Q: What is the target, and which molecules are on the table?
Target, a gamma-glutamyl AIG2-like cyclotransferase from Leeuwenhoekiella, possibly one domain of it: MAFLFTYGSLQNIKIQKELFGRKLEGKKDILKKYRLGTIKIPENHPQAKTYFIAIYTGDKYDQIAGSVYELQDFELALADEYEGSSYERKIITLASNTKANIYCEIQKNNID
Starting binder, a nanobody numbered sequentially along the chain shown: QVQLQESGGGLVQAGGSLTLSCAVSGLVSSISMNGWFRQAPGKEREFVAAIFSRSGIIYYTDSVKGRFTISRDNAKNTVFLQMNSLKPEDTAVYYCAAVIIYRLSGTGRVRGYWYWGQGTQVTVSS

Co-folded model of the target and the binder:
């Protein structure tokens, strides 16, 4: 079992049913020290679409509102397939003190 | 456009073993995840095991870890569930499942599709 905080399209019930085969039960929460930005996917493509992306700032006045869902481990793997390679997944403590997985901007030093 | 057919269910004594098979046809190369689920009388369908095509990563529900093994034979397009050390609590209808996750070319839009077999009964006597 794992928690996933999402601020984008995974909050949509139609997408939840398509991806997980069920509606998820969620609770509103806040991701602190991040600001909401945008990314184009696929990168450098004329038909790329714009999506939200969480960008770490460290600023205590920056925050992102979203929803937290409890997933089985295989369901988190399905979410990884959905989000693709344009995001990094990290575990962060939310404003509610829930430890949750988030999808965020890829950091270059994560290779180390 | 995925068809799934389970076989191998039956009656077995506690401590025994069974192998379930799932014949997979249609858009086999597009499958993102193959899985096994089960439903006991009066209960909701629950996850048992999954294998992901790209990563090869396998997941099990806690109650079957160390006893059940999911595998896939790509040459035969068949998914297996080897069930060892069976318990009466494992009694259920077992369903094979597949998920296709499509990325639409050029747009990054993603769609998911779930496919299910008809189920095969497994009964474990005490």
């Amino acid at each position: 079992m794992a928690f996933l905080f999402t601020y984008g399209s995974l909050q949509n019930i139609k997408i939840q049913k398509e991806l997980f085969g069920r509606k998820l039960e969620g609770k509103k929460d806040i991701l602190k020290k991040y600001r909401l930005g945008t990314i184009k996917i696929p990168e450098n493509h004329p038909q790329a679409k714009t999506y939200f992306i969480a960008i770490y700032t460290g600023d205590k006045y920056d925050q992102i509102a979203g929803s937290v869902y409890e997933l089985q481990d295989f369901e988190l793997a399905l979410a990884d397939e959905y989000e693709g390679s344009s995001y990094e997944r990290k575990i962060i403590t939310l404003a509610s003190n829930t430890k949750a997985n988030i999808y965020c901007e890829i950091q270059k030093n994560n290779i180390d | 456009q995925v068809q799934l057919q389970e076989s191998g269910g039956g009656l077995v004594q506690a401590g025994g073993s069974l192998t379930l098979s799932c014949a997979v046809s249609g858009l086999v190369s597009s499958i993102s995840m193959n899985g096994w689920f089960r439903q006991a009388p009066g209960k909701e369908r629950e996850f048992v095991a999954a294998i992901f095509s790209r990563s090869g990563i396998i997941y099990y529900t806690d109650s079957v870890k160390g006893r059940f093994t999911i595998s896939r034979d790509n040459a035969k397009n068949t998914v297996f569930l080897q069930m060892n050390s069976l318990k009466p609590e494992d009694t259920a209808v077992y369903y094979c499942a597949a998920v296709i996750i499509y990325r639409l070319s050029g747009t990054g839009r993603v769609r998911g599709y779930w496919y299910w077999g008809q189920g095969t009964q497994v009964t474990v006597s005490s």

A: The target is a small bacterial protein. Every structure here is modelled, and each change in binding is read from how a prediction model scores that variant's interface, so nothing has been measured.

Q: What does the site look like, and how does the starting nanobody meet it?

A: The target offers a greasy helical patch, F74, A77 and L78, with L19 and F20 close by. Acidic residues surround it: E18, D73, E81 and E83. Farther along, strands and loops present K49, Y51, H45 and Q47. In the starting model, the binder's M33 (CDR1), F52 and Y59 (CDR2) and framework F37 and F47 cover the greasy patch. Its long CDR3 runs past E18, L19, E81 and Y82, with R111 in a salt bridge to E18.

Q: Round 1 changes G112, near the end of CDR3, to alanine: G112A. What happens?

A: The predicted effect is positive, and G112A becomes part of the incumbent. G112 only grazes the target's E18. A112 rests against E18 and L19, and its backbone hydrogen-bonds to E18. W114 lets go of G21. A small methyl group probably adds contact here without crowding.

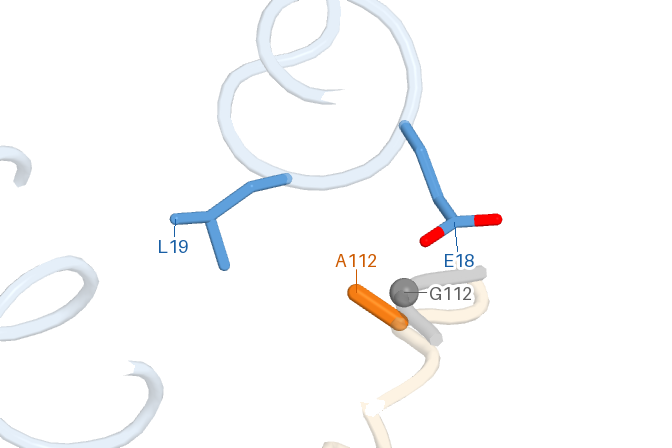
G112A beside the target's E18 and L19, with the old side chain in gray, the new one in orange and the target's residues in blue. These views use one predicted model apiece and draw its polar contacts as dashes; only those that persist from model to model count as bonds in the text.

Q: Round 2 combines two CDR3 mutations, I101V and G106R. How do they fare?

A: Computed binding stays about level, so the incumbent is kept. I101 touches the target's L19 and E81; V101 keeps only E81. The backbone of G106 hydrogen-bonds to H45, whereas R106 merely skims H45, Q47 and A48. The binder's V99 gains L78. Valine is still greasy, which may be why the shorter side chain is tolerated.

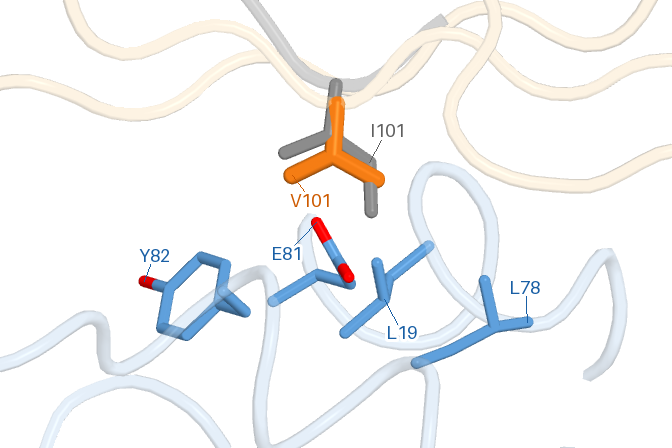
I101V near the target's L19, L78, E81 and Y82.

Q: Round 3 tries I101F with R103H, both in CDR3. What is the prediction?

A: No real change in rank, and the incumbent stands. F101 holds L19 and E81 and adds L78. The R103 side chain hydrogen-bonds to the target's backbone at E81 and Y82, but H103 finds no lasting partner. A112 also loses its contacts with E18. The larger greasy surface may offset the lost bonds, though the pair can't be separated.

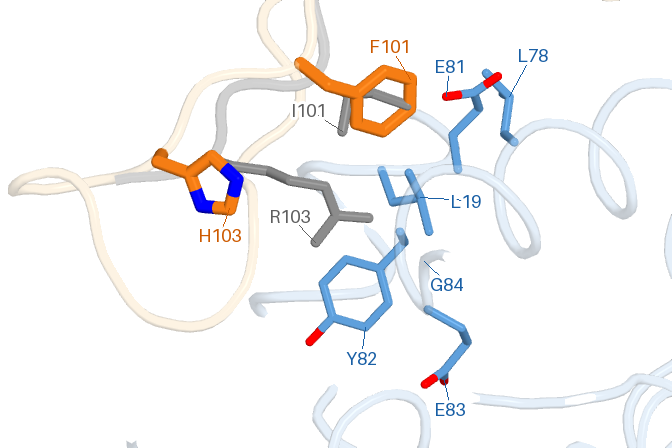
I101F and R103H with the target's L19, L78, E81, Y82, E83 and G84.

Q: Round 4 makes four mutations: S32G in CDR1, R54P in CDR2, and I101R and T107P in CDR3. And the result?

A: These are expected to hurt badly, and the incumbent stays. In it, R54 forms a salt bridge with the target's E81, I101 covers L19 and E81, and S32 and T107 make only light contact. The variant's placement is too uncertain to read new contacts from. Losing R54's charge opposite E81 is a plausible part of the harm, but no single mutation can be blamed.

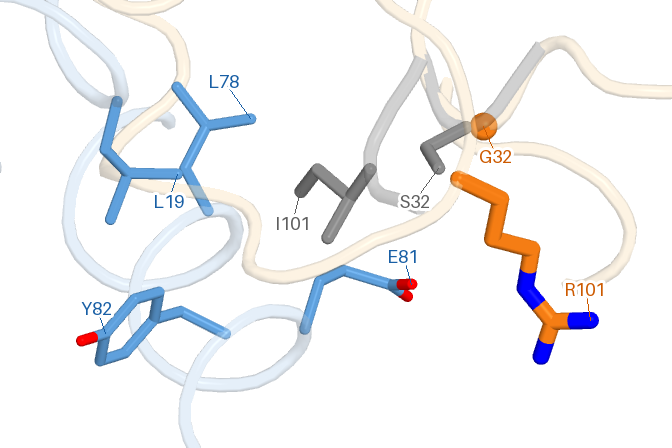
I101R and S32G, with the variant laid onto the earlier design's pose, near the target's L19, L78, E81 and Y82.

Q: Round 5 pairs F52G and Y59F, both in CDR2. Which way does it go?

A: The variant ranks lower than the incumbent, which is retained. F52 lies across F74, A77, L78 and E81, and G52 has no side chain to replace any of that. F59 keeps all of Y59's contacts, with D73, F74 and A77. Elsewhere, A112 loses its bond to E18 and W114 loses F20. The contacts suggest that the missing ring at 52 matters more, but this pair alone can't settle it.

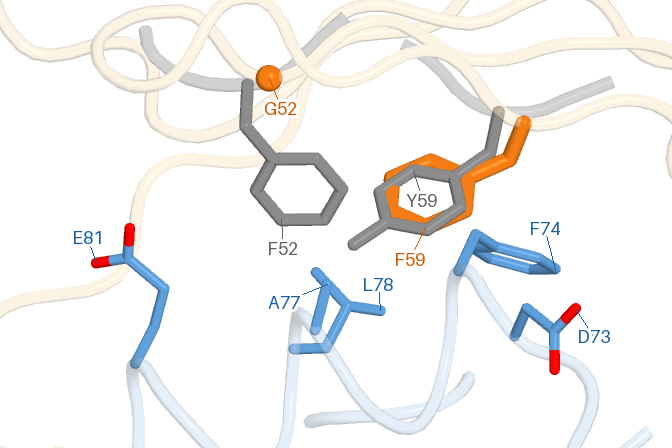
Y59F and F52G around the target's D73, F74, A77, L78 and E81.

Q: Round 6 is a single CDR1 mutation, M33Q. What does it do?

A: Computed binding falls sharply, and M33 stays in the incumbent. M33 nestles against the target's F74 and L78; Q33 only grazes them. R111 gains contact with E18, while W114 loses F20. A polar amide probably suits this greasy spot poorly.

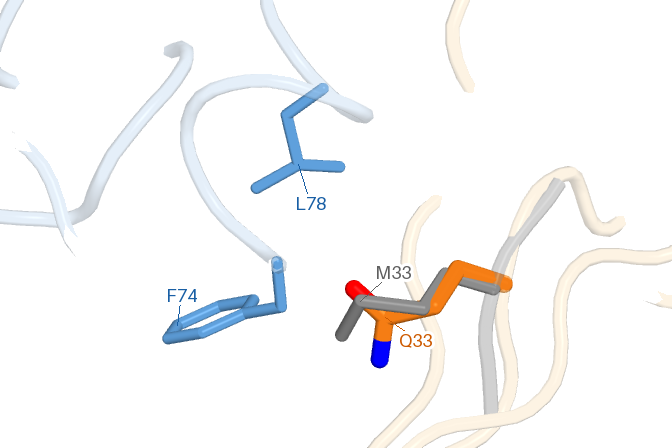
M33Q facing the target's F74 and L78.

Q: Round 7 changes F52L and Y59I in CDR2, and R111N and W114I in CDR3. Where does that land?

A: Far below the incumbent, which carries on unchanged. L52 keeps only A77, and I59 keeps D73 and F74 but loses A77. N111 gives up the salt bridge with E18. W114's side chain hydrogen-bonds to the target's backbone at E18 and L19 and covers F20 and L78; I114 touches E18 and G21, with a bond between the two backbones at E18. Greasy replacements evidently don't guarantee the same coverage, but the four effects are tangled together.

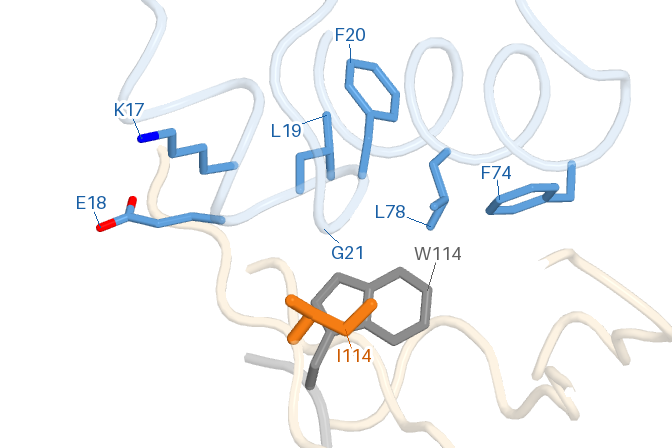
W114I near the target's K17, E18, L19, F20, G21, F74 and L78.

Q: Round 8 tests Y59F by itself. What changes?

A: Almost nothing: its rank matches the incumbent's, which remains in place. F59 keeps Y59's contacts with the target's D73, F74 and A77. The hydroxyl therefore seems dispensable, while the aromatic ring is preserved. This also isolates part of round 5, pointing to F52G as the main source of that drop.

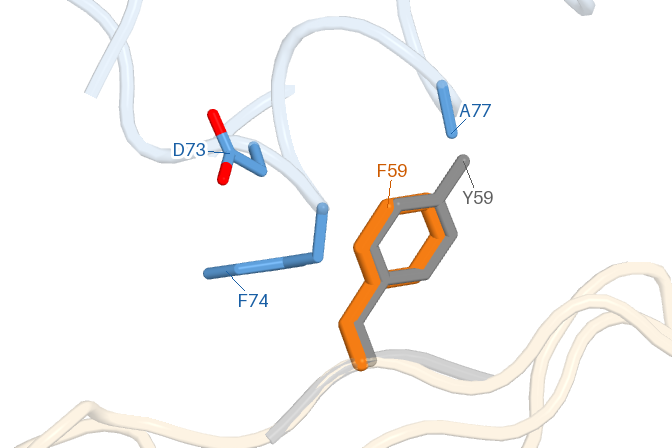
Y59F against the target's D73, F74 and A77.

Q: Round 9 places two acids in CDR3, G106D and R109E. How does the prediction move?

A: Upward, and both mutations join the incumbent. D106 keeps the backbone bond to H45, adds contact with Q47 and pairs backbone to backbone with A48. R109 scarcely meets Y51, whereas E109 forms a salt bridge with the target's K49 and a backbone bond to Y51. A112 loses its bond to E18. An acid opposite a lysine is a natural match, though the pair's benefit can't be divided.

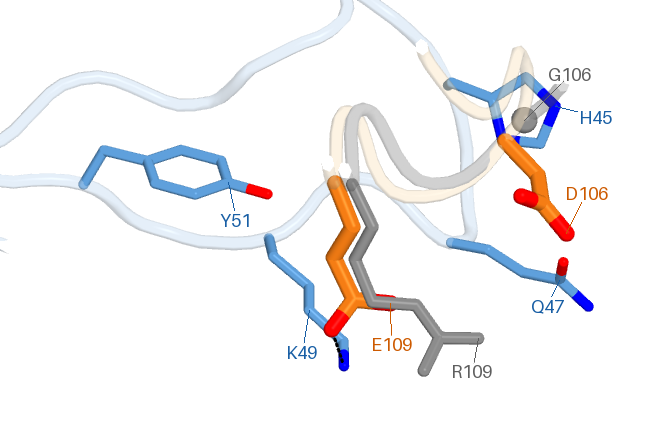
G106D and R109E by the target's H45, Q47, K49 and Y51.

Q: Round 10 sets S32K in CDR1 beside R103H, D106G and E109S in CDR3. What follows?

A: The predicted effect is negative, so the incumbent holds. K32 gains contact with the target's E81. H103 hydrogen-bonds to the backbone of E81, where R103 reaches Y82 and E83. G106 loses the firm contacts with H45, Q47 and A48. S109 can still hydrogen-bond to K49, but it lacks the charge for a salt bridge. That lost charge may contribute, with the other changes mixed in.

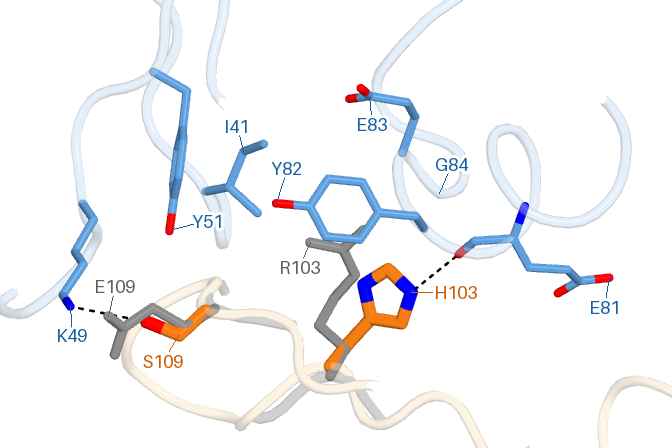
R103H and E109S near the target's I41, K49, Y51, E81, Y82, E83 and G84.

Q: Round 11 stays within CDR3: V99I, L104V, D106G and V110P. Does the ranking shift?

A: Not noticeably, and the incumbent is unchanged. I99 settles on the target's L78, which V99 only brushes. Position 104 has no steady contact either way, and P110 keeps V110's contact with Y82. G106 gives up D106's bonds, E109 no longer packs on K49, and W114 loses F20. The extra greasy contact at 99 may compensate for some losses, but the contacts don't prove it.

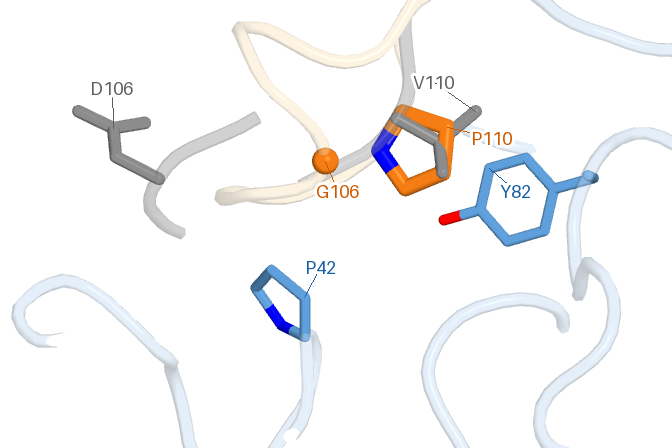
D106G and V110P near the target's P42 and Y82, with the old binder laid onto the new pose.

Q: Round 12 brings F52H and Y59D in CDR2, with R103V and A112S in CDR3. What is expected?

A: A large loss of predicted binding, leaving the incumbent in place. H52 retains only A77. D59 loses A77 and puts a negative charge close to the target's D73, a likely source of repulsion. V103 loses the bonds to the backbone of Y82 and E83. S112 bonds to the backbone of E18 and still touches L19, and S32 gains a bond to E81, yet D106 loses its listed contacts. The blame is shared among unknown parts.

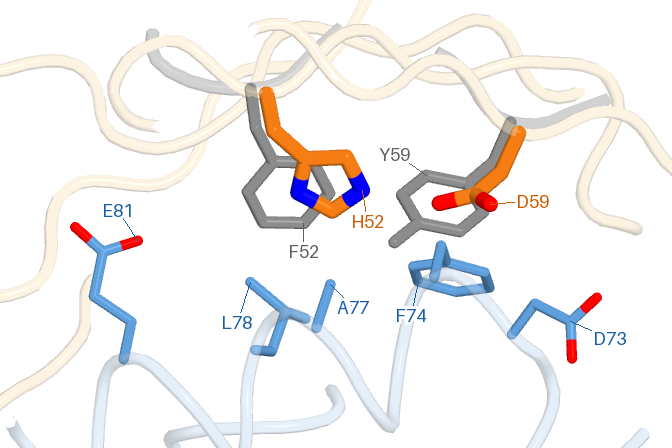
Y59D and F52H by the target's D73, F74, A77, L78 and E81.

Q: Round 13 combines R54K and Y59T in CDR2 with D106R and A112L in CDR3. How does it rank?

A: Much lower, so the incumbent survives. K54 keeps the positive charge but only skims E81. T59 retains F74 and loses D73 and A77, as expected of a smaller side chain without a ring. R106 preserves the local contacts and adds a bond to Q47, while L112 adds Y82. Those gains don't rescue the variant: M33, I101 and W114 lose contacts with F74, L19 and F20 respectively.

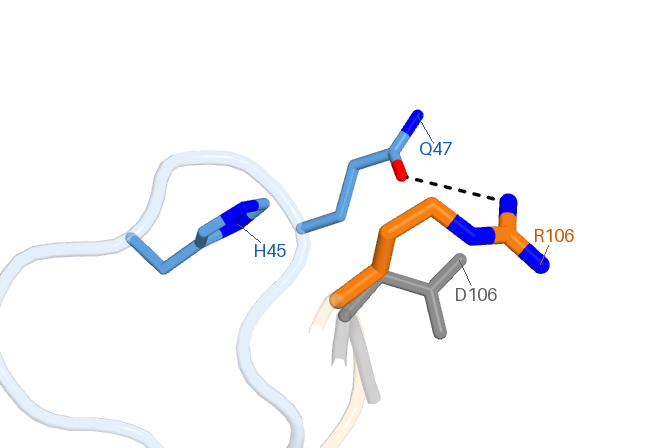
D106R beside the target's H45 and Q47.

Q: Round 14 isolates another change at 59, Y59R. What does the model say?

A: It is expected to hurt greatly, and Y59 is kept. R59 still meets the target's D73 and F74 but loses A77. M33 loses F74, and R103 and D106 each lose a hydrogen bond. A positive charge near D73 looks sensible, yet it apparently can't stand in for an aromatic ring. The contacts only partly explain so large a fall.

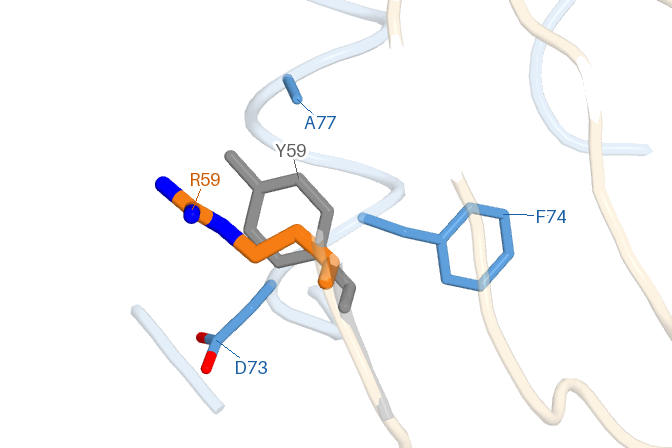
Y59R with the target's D73, F74 and A77.

Q: Round 15 makes S32N in CDR1 and V99I, L104A and S105P in CDR3. What is the outcome?

A: This set ranks higher, and all four mutations enter the incumbent. N32 hydrogen-bonds to the target's E81, which S32 barely meets, and I99 gains L78. A104 has no steady contact, like L104, and P105 grazes P42 and H45 as S105 does. R111 regains its salt bridge with E18 and A112 its backbone bond there, while W114 loses F20. The new contacts at 32 and 99 are plausible contributors, but neither is isolated.

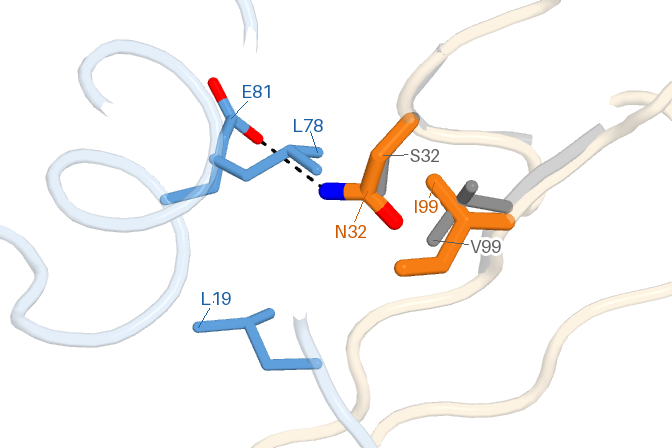
V99I and S32N near the target's L19, L78 and E81.

Q: Round 16 changes four CDR3 residues: D106N, E109D, V110F and R111K. What is predicted?

A: A steep decline, so the incumbent is retained. N106 only brushes Q47. D109 has no steady contact, perhaps because aspartate is shorter than glutamate, and the salt bridge with K49 disappears. K111 stays positive but barely meets E18. F110 adds I15 and L19 to the contact with Y82, yet more greasy surface doesn't make up for the rest.

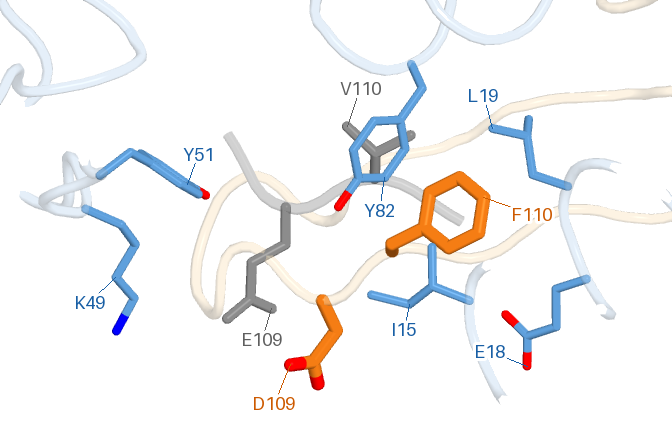
V110F and E109D near the target's I15, E18, L19, K49, Y51 and Y82.

Q: Which design stands as the overall best?

A: The incumbent from round 15 does, and it is predicted to bind far better than the start. It carries S32N, V99I, L104A, S105P, G106D, R109E and G112A.
Best design: QVQLQESGGGLVQAGGSLTLSCAVSGLVSSINMNGWFRQAPGKEREFVAAIFSRSGIIYYTDSVKGRFTISRDNAKNTVFLQMNSLKPEDTAVYYCAAIIIYRAPDTGEVRAYWYWGQGTQVTVSS

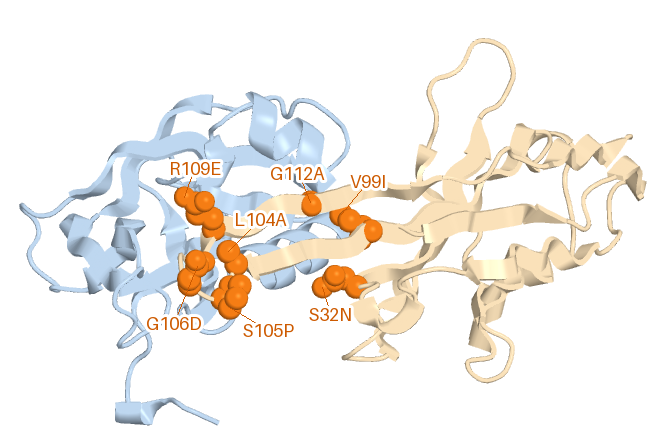
The whole final complex, with the target in pale blue, the binder in pale orange and the side chains that differ from the start as orange spheres.

Q: What does this target want from a binder?

A: The predictions favor a greasy, well-filled center. M33 should stay nonpolar, since glutamine alone costs a great deal. Position 59 wants an aromatic ring: phenylalanine matches tyrosine, while arginine alone fails badly. F52 also appears to need its ring, with glycine the clearest loss. Position 101 accepts valine or phenylalanine in mixed sets, and isoleucine at 99 reaches L78.

Around that center, charge should complement the target. R54 faces E81, R111 faces E18 and E109 faces K49; replacements at all three appear only in losing sets, so their separate worth is uncertain. Even same-charge swaps there lose contact, so length may matter as well. Asparagine at 32 and aspartate at 106 arrive in winning groups, but glycine at 106 is tolerated in one mixture. R103 and W114 hold the target's backbone, though histidine at 103 gives mixed results and W114 is tested only in a group. Alanine at 112 has clear support, whereas serine and leucine there occur only in losing mixtures.

What to avoid is a polar side chain at 33, a lost ring at 59 or 52, an acid beside D73, and trading several charged contacts for extra greasy surface.